The target is the cell envelope integrity TolA C-terminal domain-containing protein from Pantoea.

Target sequence: MKKLIGVLFVMALAGCQAHSVSGSPAASQTSIHPANDADYHRSAAMAVQSEFYDADSYKGRTCNLQLHQVSGQMPDSINTVGGDPALCTAAIEAIKKAIEHGRYPVKPSSPDSKLTESIPMVISPH

Starting minibinder sequence: PDYRELLRELIREAENSEDFSDSQKEKIKSAIRRILREYDSPELLEYYYFLAKSYVEMPGGFVKFALPQ

Backbone model:
């Protein structure tokens, strides 16, 4: 059984070059574009939750954040409105991680952009 | 779609939820009633409907989006 697969080797290598085998899952599809506001809210909540490693340590605490996010962009500010300082610090870090990892969604078009660009987020581990 | 009626259906859905306390149900219903009183724009009613819908549909998550006002 000869390795005539070696002939395909040249074409396969060319194909592999086109696929870019950098050793980690490519994050080149980094922008998540929700179809509507419901998909945005779901995707954002899941993204932030996925970056929380230690949510159990904050059980019973609450954090209120205010994000500012322009349609088509990532959040450009995250402000603490109230709640537990340690939880809020962890929540801000989780949001930053979600953005860095390309999991946080781009904001879809929304009416009255001045009103809808201010996004109140509540963190309440149970 | 009639987003006013959809918002009214969300009030009923929140009332019948097994995942919210009575206090949480009252806050959700009050917020949706405020939306219905304060907004006539079909586009804003659509936006607030989807915001409220995402809140009602994710009761078990620990990251949520507060209903505005």
């Amino acid at each position: 059984m000869k390795k005539l697969i070696g002939v395909l080797f040249v074409m396969a290598l060319a194909g592999c070059q086109a696929h870019s085998v950098s050793g980690s899952p490519a994050a080149s599809q980094t922008s998540i574009h929700p179809a509507n506001d419901a998909d945005y809210h779901r995707s954002a909540a899941m993204a932030v939750q996925s970056e929380f490693y230690d949510a159990d340590s904050y059980k019973g605490r609450t954090c209120n954040l205010q994000l500012h996010q322009v349609s088509g962009q990532m959040p450009d500010s995250i402000n603490t409105v109230g709640g537990d300082p340690a939880l809020c610090t962890a929540a801000i870090e989780a949001i930053k991680k979600a953005i860095e990892h390309g999991r946080y969604p781009v904001k879809p078009s929304s009416p009255d952009s001045k009103l809808t660009e201010s996004i109140p987020m509540v963190i309440s581990p149970h | 779609p009639d987003y006013r009626e959809l918002l009214r259906e969300l009030i009923r859905e929140a009332e019948n939820s097994e995942d919210f306390s009575d206090s949480q149900k009252e806050k959700i219903k009050s917020a949706i009633r405020r939306i219905l009183r304060e907004y006539d724009s079909p586009e804003l009613l659509e936006y607030y409907y989807f915001l409220a819908k995402s809140y009602v549909e994710m009761p078990g998550g620990f990251v949520k989006f507060a209903l505005p006002q």

All structures and effects on binding described here are computed, and none has been tested by experiment.

The first mutant carries M58→T, in the loop after the binder's third helix, where methionine rests on target R42 and A45. Predicted affinity is essentially unchanged, and the starting sequence remains the working design. The shorter threonine makes no lasting contact with the target, which suggests that the methionine's packing contributes little.

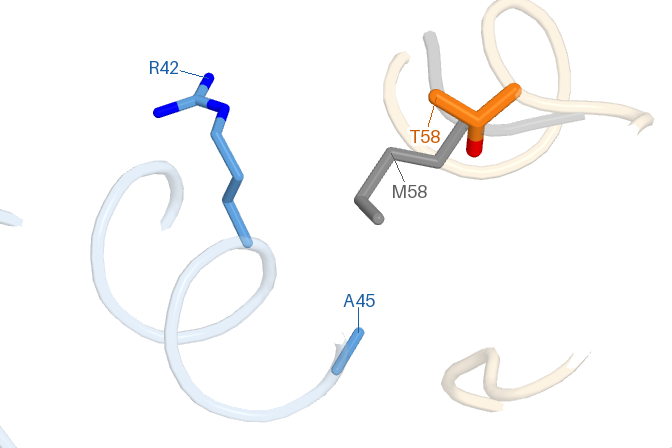
M58→T beside target R42 and A45, with the old side chain in gray, the new one in orange and target residues in blue. Only one of the repeated predictions is pictured each time, with dashes for its possible hydrogen bonds; the description keeps to bonds found in a majority of the models.

S54→V alters a serine in the binder's third helix that lies against target H41. The calculation shows no clear preference, so serine stays. Valine keeps the H41 contact and also reaches target A38, but the added nonpolar surface brings no evident gain.

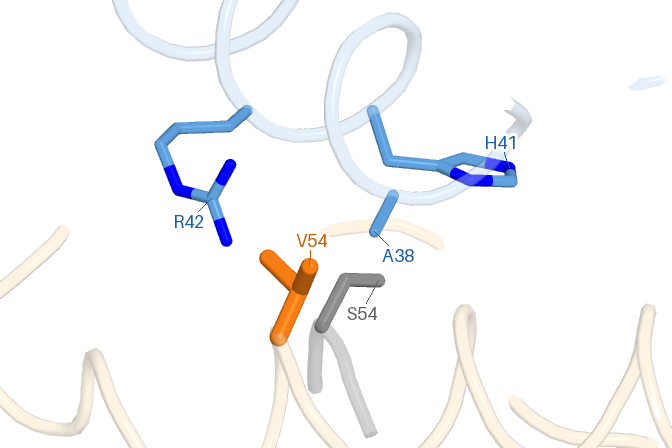
S54→V with target A38, H41 and R42.

M58→A + F62→I changes two binder loop residues. M58 touches target R42 and A45, while F62 lies against target Q49, F52, A55, I123 and P125 and forms backbone hydrogen bonds to Q49 and S124. The mutant is about as good a predicted binder as the working design and is not adopted. Alanine loses the methionine's contacts, and binder Y47 leaves target P111. Isoleucine gives up A55 and I123 but packs against Q49, F52, S124 and P125 with the hydrogen bonds intact. Keeping that backbone arrangement may matter more than having an aromatic ring.

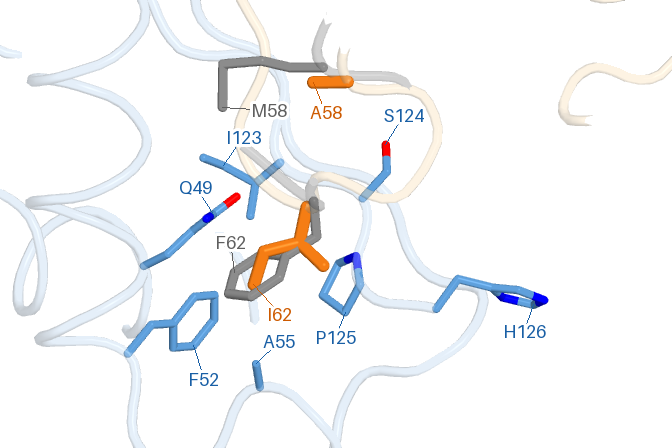
F62→I, made with M58→A, among target Q49, F52, A55, I123, S124, P125 and H126.

G60→D replaces a binder loop glycine that only grazes target H126. Predicted affinity holds level, and glycine is retained. The aspartate forms a backbone hydrogen bond to H126, apparently worth little at this end of the target chain.

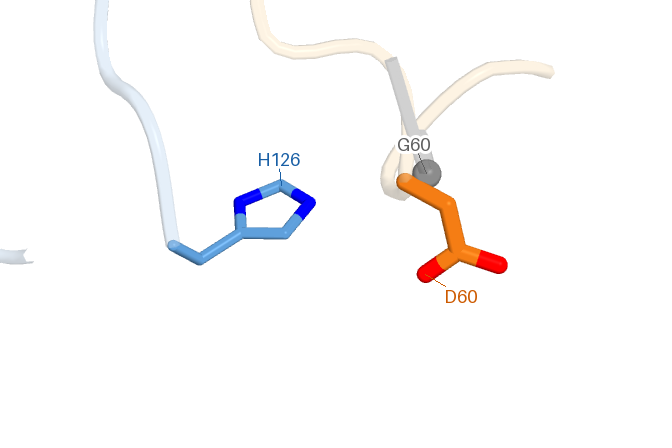
G60→D next to target H126.

In the binder's third helix, E57→D shortens a glutamate that has only marginal contact with target R42. The calculation neither favors nor disfavors it, and it is set aside. Aspartate has no steady partner, and binder F50 loses its contact with target D37. Although the charges of E57 and R42 are complementary, so loose an encounter probably offers little to lose.

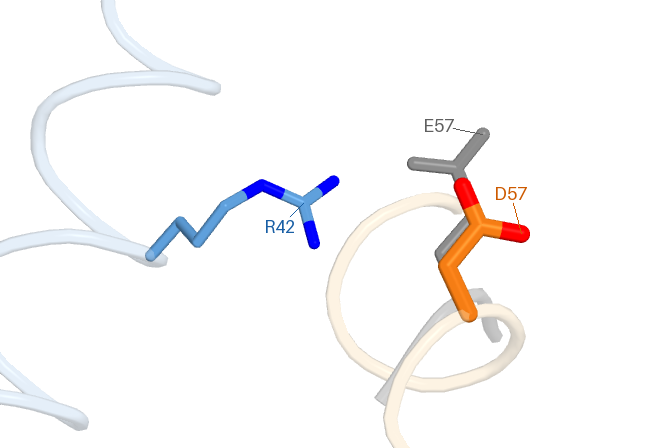
E57→D near target R42.

Y47→Q + F65→M removes two aromatic rings from the binder. Y47, in the third helix, touches target D37, S110, P111 and T116, and F65, in the tail beyond that helix, sits among target H41, A44, I119 and M121. This mutant is a poorer predicted binder and is dropped. The model cannot place it on the target with confidence, so its contacts cannot be read. Flexible side chains may substitute badly for broad, rigid rings, though the loss cannot be assigned to either replacement.

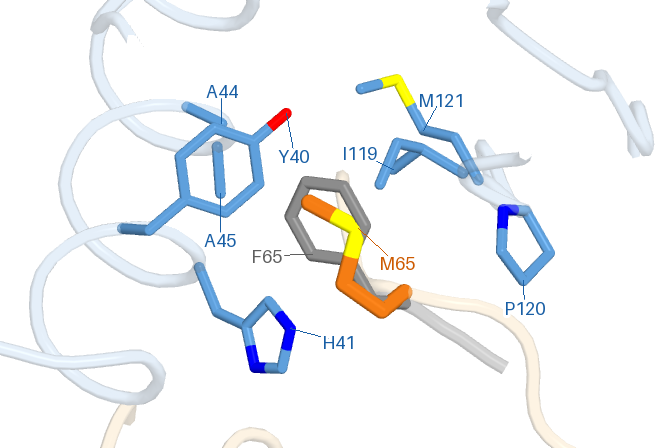
F65→M, from Y47→Q + F65→M, with target Y40, H41, A44, A45, I119, P120 and M121.

F50→G removes a ring in the binder's third helix that lies against target D37 and A38. Predicted affinity increases, and the mutant becomes the working design. Glycine scarcely reaches either residue, while binder Y47 gains a contact with target H41 and loses one with P111. Since glycine usually weakens a helix, the benefit plausibly comes from clearing away bulk beside a charged aspartate and letting the helix settle differently.

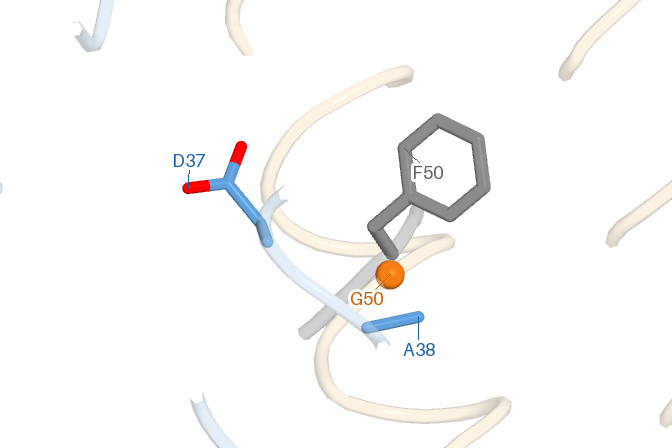
F50→G opposite target D37 and A38.

A66→P changes a residue in the binder's tail that touches target P120 and shares a main-chain hydrogen bond with it. The calculation strongly favors this mutant, which is carried forward with G50. Proline has no amide hydrogen to donate and the bond is lost, but its ring lies against both P120 and V122 of the target's strand. The wider nonpolar contact, together with a stiffer backbone that is less costly to order on binding, probably outweighs the missing bond.

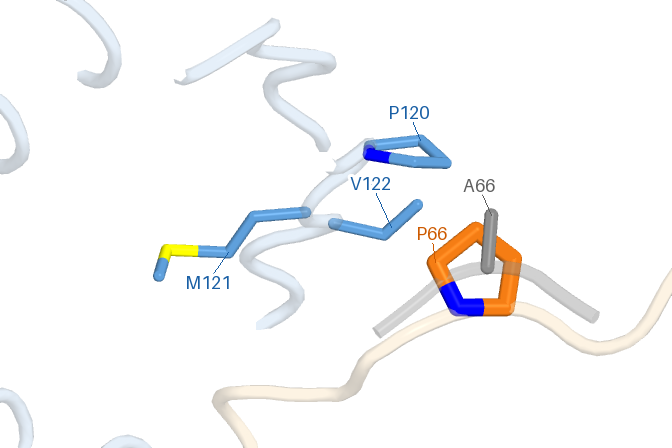
A66→P against target P120, M121 and V122.

K64→G strips the side chain from a binder tail residue whose main chain is hydrogen-bonded to that of target V122. Predicted affinity decreases sharply, so lysine stays. No reliable bound arrangement emerges for the mutant. Glycine can make the same bond in principle, and its flexibility may make the pairing harder to hold, but the lysine side chain could also have a role that the contacts do not reveal.

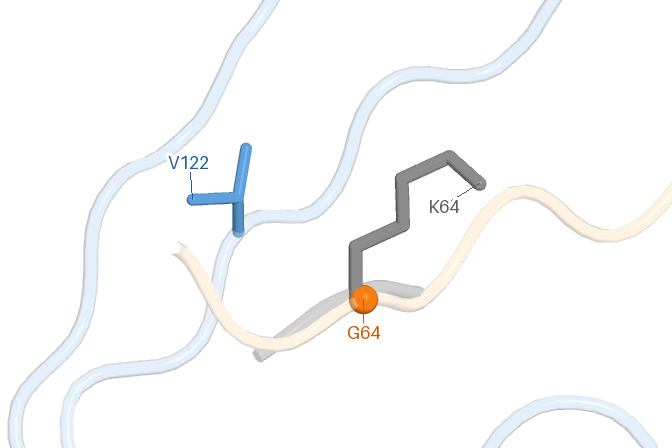
K64→G beside target V122.

Y48→G + F65→M pairs a replacement in the binder's third helix with one in its tail. In the working design, Y48 just brushes target L115, and F65 contacts target H41, A44, A45, I119 and M121. The result is a much poorer predicted binder, and neither replacement is kept. Glycine makes no steady contact, and methionine loses A45 while keeping the ring's other partners. Both mutants containing M65 have fared badly, but it is never tested alone, and another glycine so near binder G50 could also destabilize the helix.

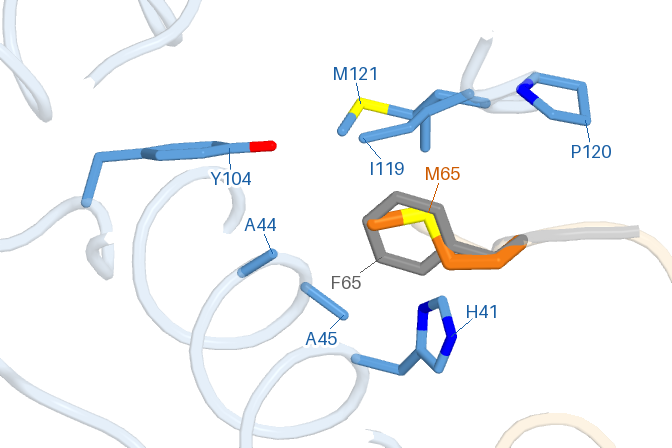
F65→M, from Y48→G + F65→M, with target H41, A44, A45, Y104, I119, P120 and M121.

S54→V returns, now in a binder carrying G50 and P66, with the serine still against target H41. This time it is disfavored by the calculation, and serine is kept. Valine touches target A38, H41 and R42, while binder M58 loses target A45. The earlier gains may have left less room for a branched side chain, so a replacement that is neutral in one background need not be neutral in another.

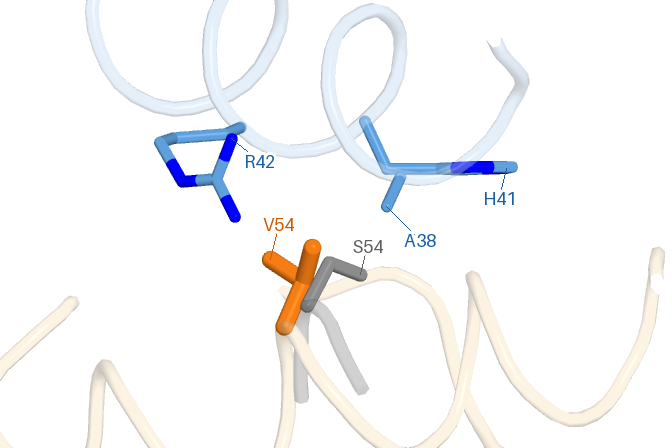
S54→V in the updated binder, with target A38, H41 and R42.

F65→Y adds a hydroxyl to the binder ring lodged between target H41, A44 and A45 on the helix and I119 and M121 on the strand. Predicted affinity decreases greatly, and the mutant is discarded. Tyrosine keeps H41, I119 and M121 but loses both alanines. Elsewhere, binder Y47 leaves target D37, and binder E46 comes close to that like-charged residue. The site appears closely fitted to phenylalanine, with little allowance for a different shape or an added polar group.

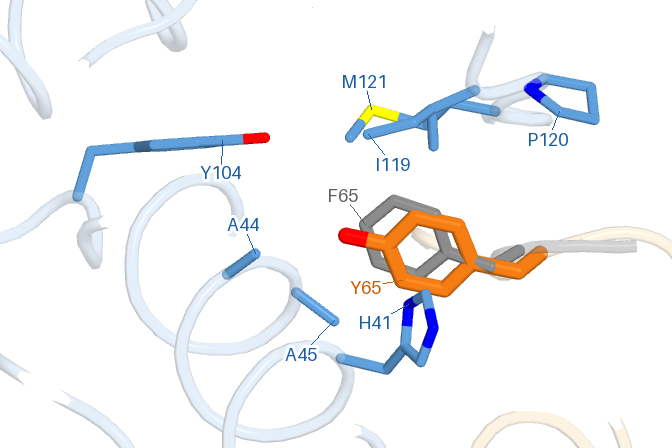
F65→Y among target H41, A44, A45, Y104, I119, P120 and M121.

L51→Q + G60→D alters a leucine in the binder's third helix that rests on target H41, along with the loop glycine, which now has a backbone hydrogen bond to target H126. The calculation strongly disfavors the pair, and the working design stands. Both contacts survive, so they do not explain the loss. Because G60→D was neutral alone, suspicion falls on exchanging nonpolar leucine for polar glutamine against the histidine ring, although that earlier test used a different background.

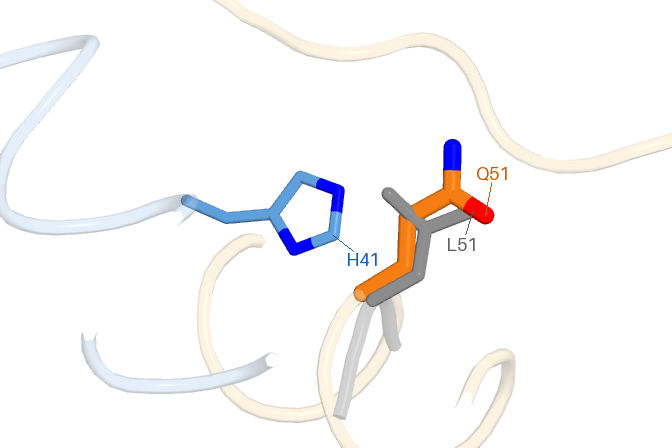
L51→Q, from L51→Q + G60→D, against target H41.

E9→D + A31→S changes the binder's first and second helices, at positions with no steady target contact. The mutant is a better predicted binder and takes over as the working design, retaining G50 and P66. Neither new residue engages the target. An indirect effect on the binder's fold is possible, but the contacts offer no explanation, and the two replacements cannot be credited separately.

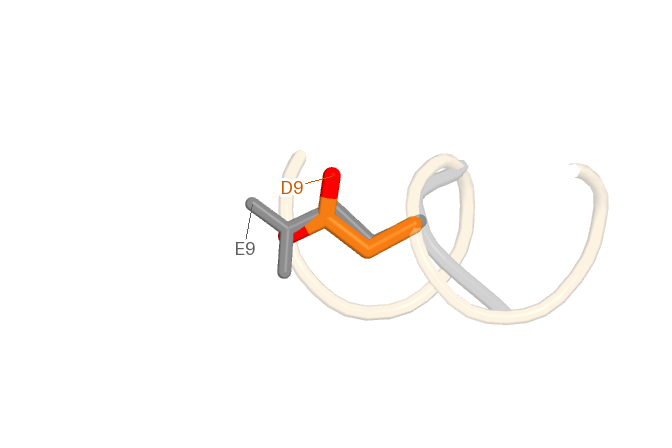
E9→D, from E9→D + A31→S, with no target residue close enough to be drawn.

V63→F enlarges a binder tail residue that nestles among target A45, V48, Q49, M121 and I123, with a backbone hydrogen bond to Q49. A large decrease in predicted affinity follows, and valine is retained. The ring keeps the bond and reaches target F52 and A91 but loses A45. Binder P66 gains target M121, whereas binder F62 loses I123 and binder F65 loses A45. The ring probably overfills a valine-sized space and displaces its neighbors.

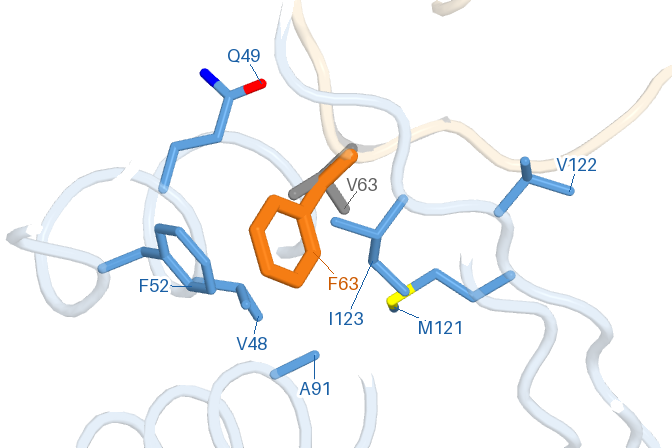
V63→F among target V48, Q49, F52, A91, M121, V122 and I123.

S54→D introduces a charge where the binder's serine now touches target A38 and H41. The mutant is disfavored by the calculation and is not kept. Aspartate contacts H41 and R42, and the helix's other contacts shift. Binder E43 gains target S110, binder E46 gains A38, and binder Y47 forms a hydrogen bond to H41 but leaves D37. Binder K53 and M58 lose A38 and R42, respectively. Any attraction to the arginine seems insufficient to offset the disturbed fit.

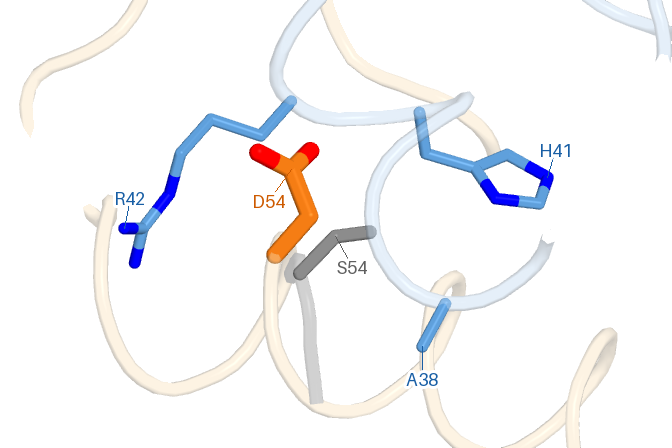
S54→D with target A38, H41 and R42.

S54→F puts an aromatic ring in place of the same serine, against target A38 and H41. This mutant is a far poorer predicted binder, so serine again remains. Phenylalanine touches target H41, R42 and A45, while binder M58 loses A45. Valine, aspartate and now phenylalanine all fare worse once G50 and P66 are present, and the largest fares worst, which points to limited space between the two helices.

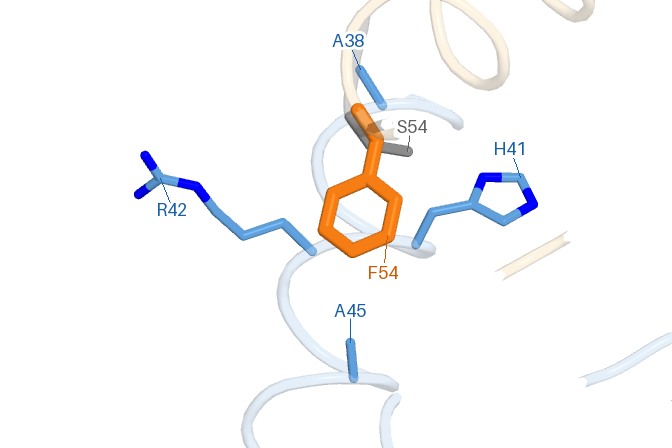
S54→F with target A38, H41, R42 and A45.

K64→R preserves the positive charge of the binder residue whose main chain pairs with target V122. Predicted affinity decreases steeply, and lysine is kept. Arginine makes the same hydrogen bond, leaving the loss unexplained by the contacts. With glycine also disfavored, the calculation seems to prefer lysine for something beyond charge or backbone pairing.

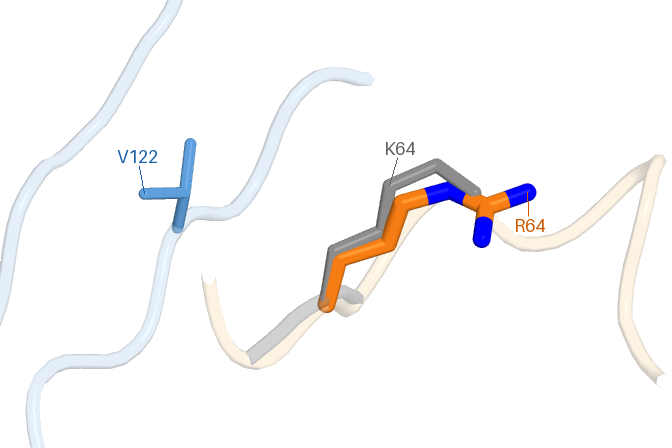
K64→R beside target V122.

L44→A trims a leucine in the binder's third helix that lies against target L115. The calculation strongly disfavors the mutant, and the working design is unchanged. Alanine makes no steady contact with the target. The lost packing between the two leucines likely helps anchor this end of the helix.

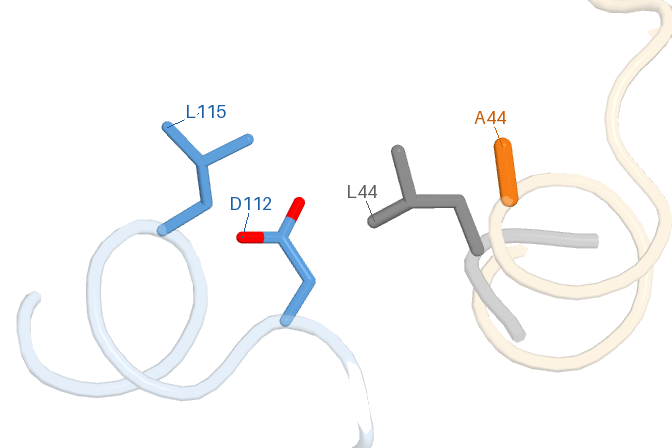
L44→A near target D112 and L115.

The best design overall carries E9→D + A31→S + F50→G + A66→P. It is a far better predicted binder than the starting sequence, and its interface is modeled with confidence.

Final sequence: PDYRELLRDLIREAENSEDFSDSQKEKIKSSIRRILREYDSPELLEYYYGLAKSYVEMPGGFVKFPLPQ

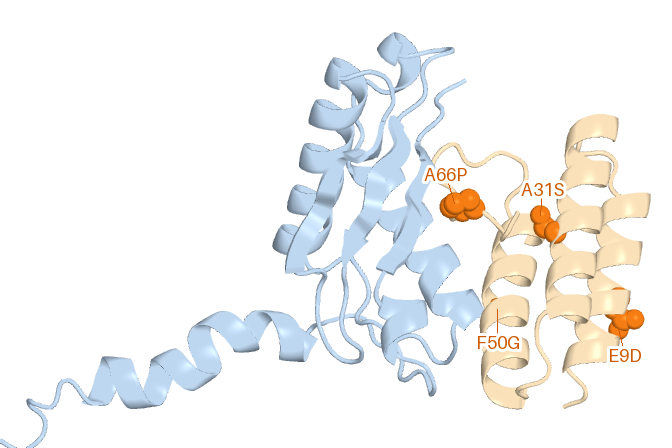
The final complex, with the target in pale blue, the binder in pale orange and the side chains that differ from the start as orange spheres.

For this target, the predictions favor a binder whose tail runs along the strand from I119 to I123, making main-chain hydrogen bonds to target V122 and S124. In that tail they favor compact valine at 63, lysine at 64, phenylalanine at 65 between the target's helix and strand, and proline at 66 against target P120 and V122. Binder position 62 covers target Q49, F52 and P125 with a large nonpolar side chain, and isoleucine appears tolerable there in the one combination tested.

Along the binder's third helix, the predictions favor leucine at 44 against target L115, glycine over phenylalanine at 50 opposite target D37 and A38, and a small serine at 54. Binder Y47 and L51, both against target H41, seem worth keeping, though each was replaced only alongside another residue. Binder positions 57, 58 and 60 were tolerant in the starting design, and D9 and S31 are favored as a pair for no visible reason.

The changes to avoid, by these calculations, are added bulk at binder positions 54 and 63, a negative charge at 54, a hydroxyl on the ring at 65, a shortened side chain at 44, and glycine or arginine at 64. Reaching more target residues is no assurance of higher predicted affinity, and side chains sized to the available space tend to fare better.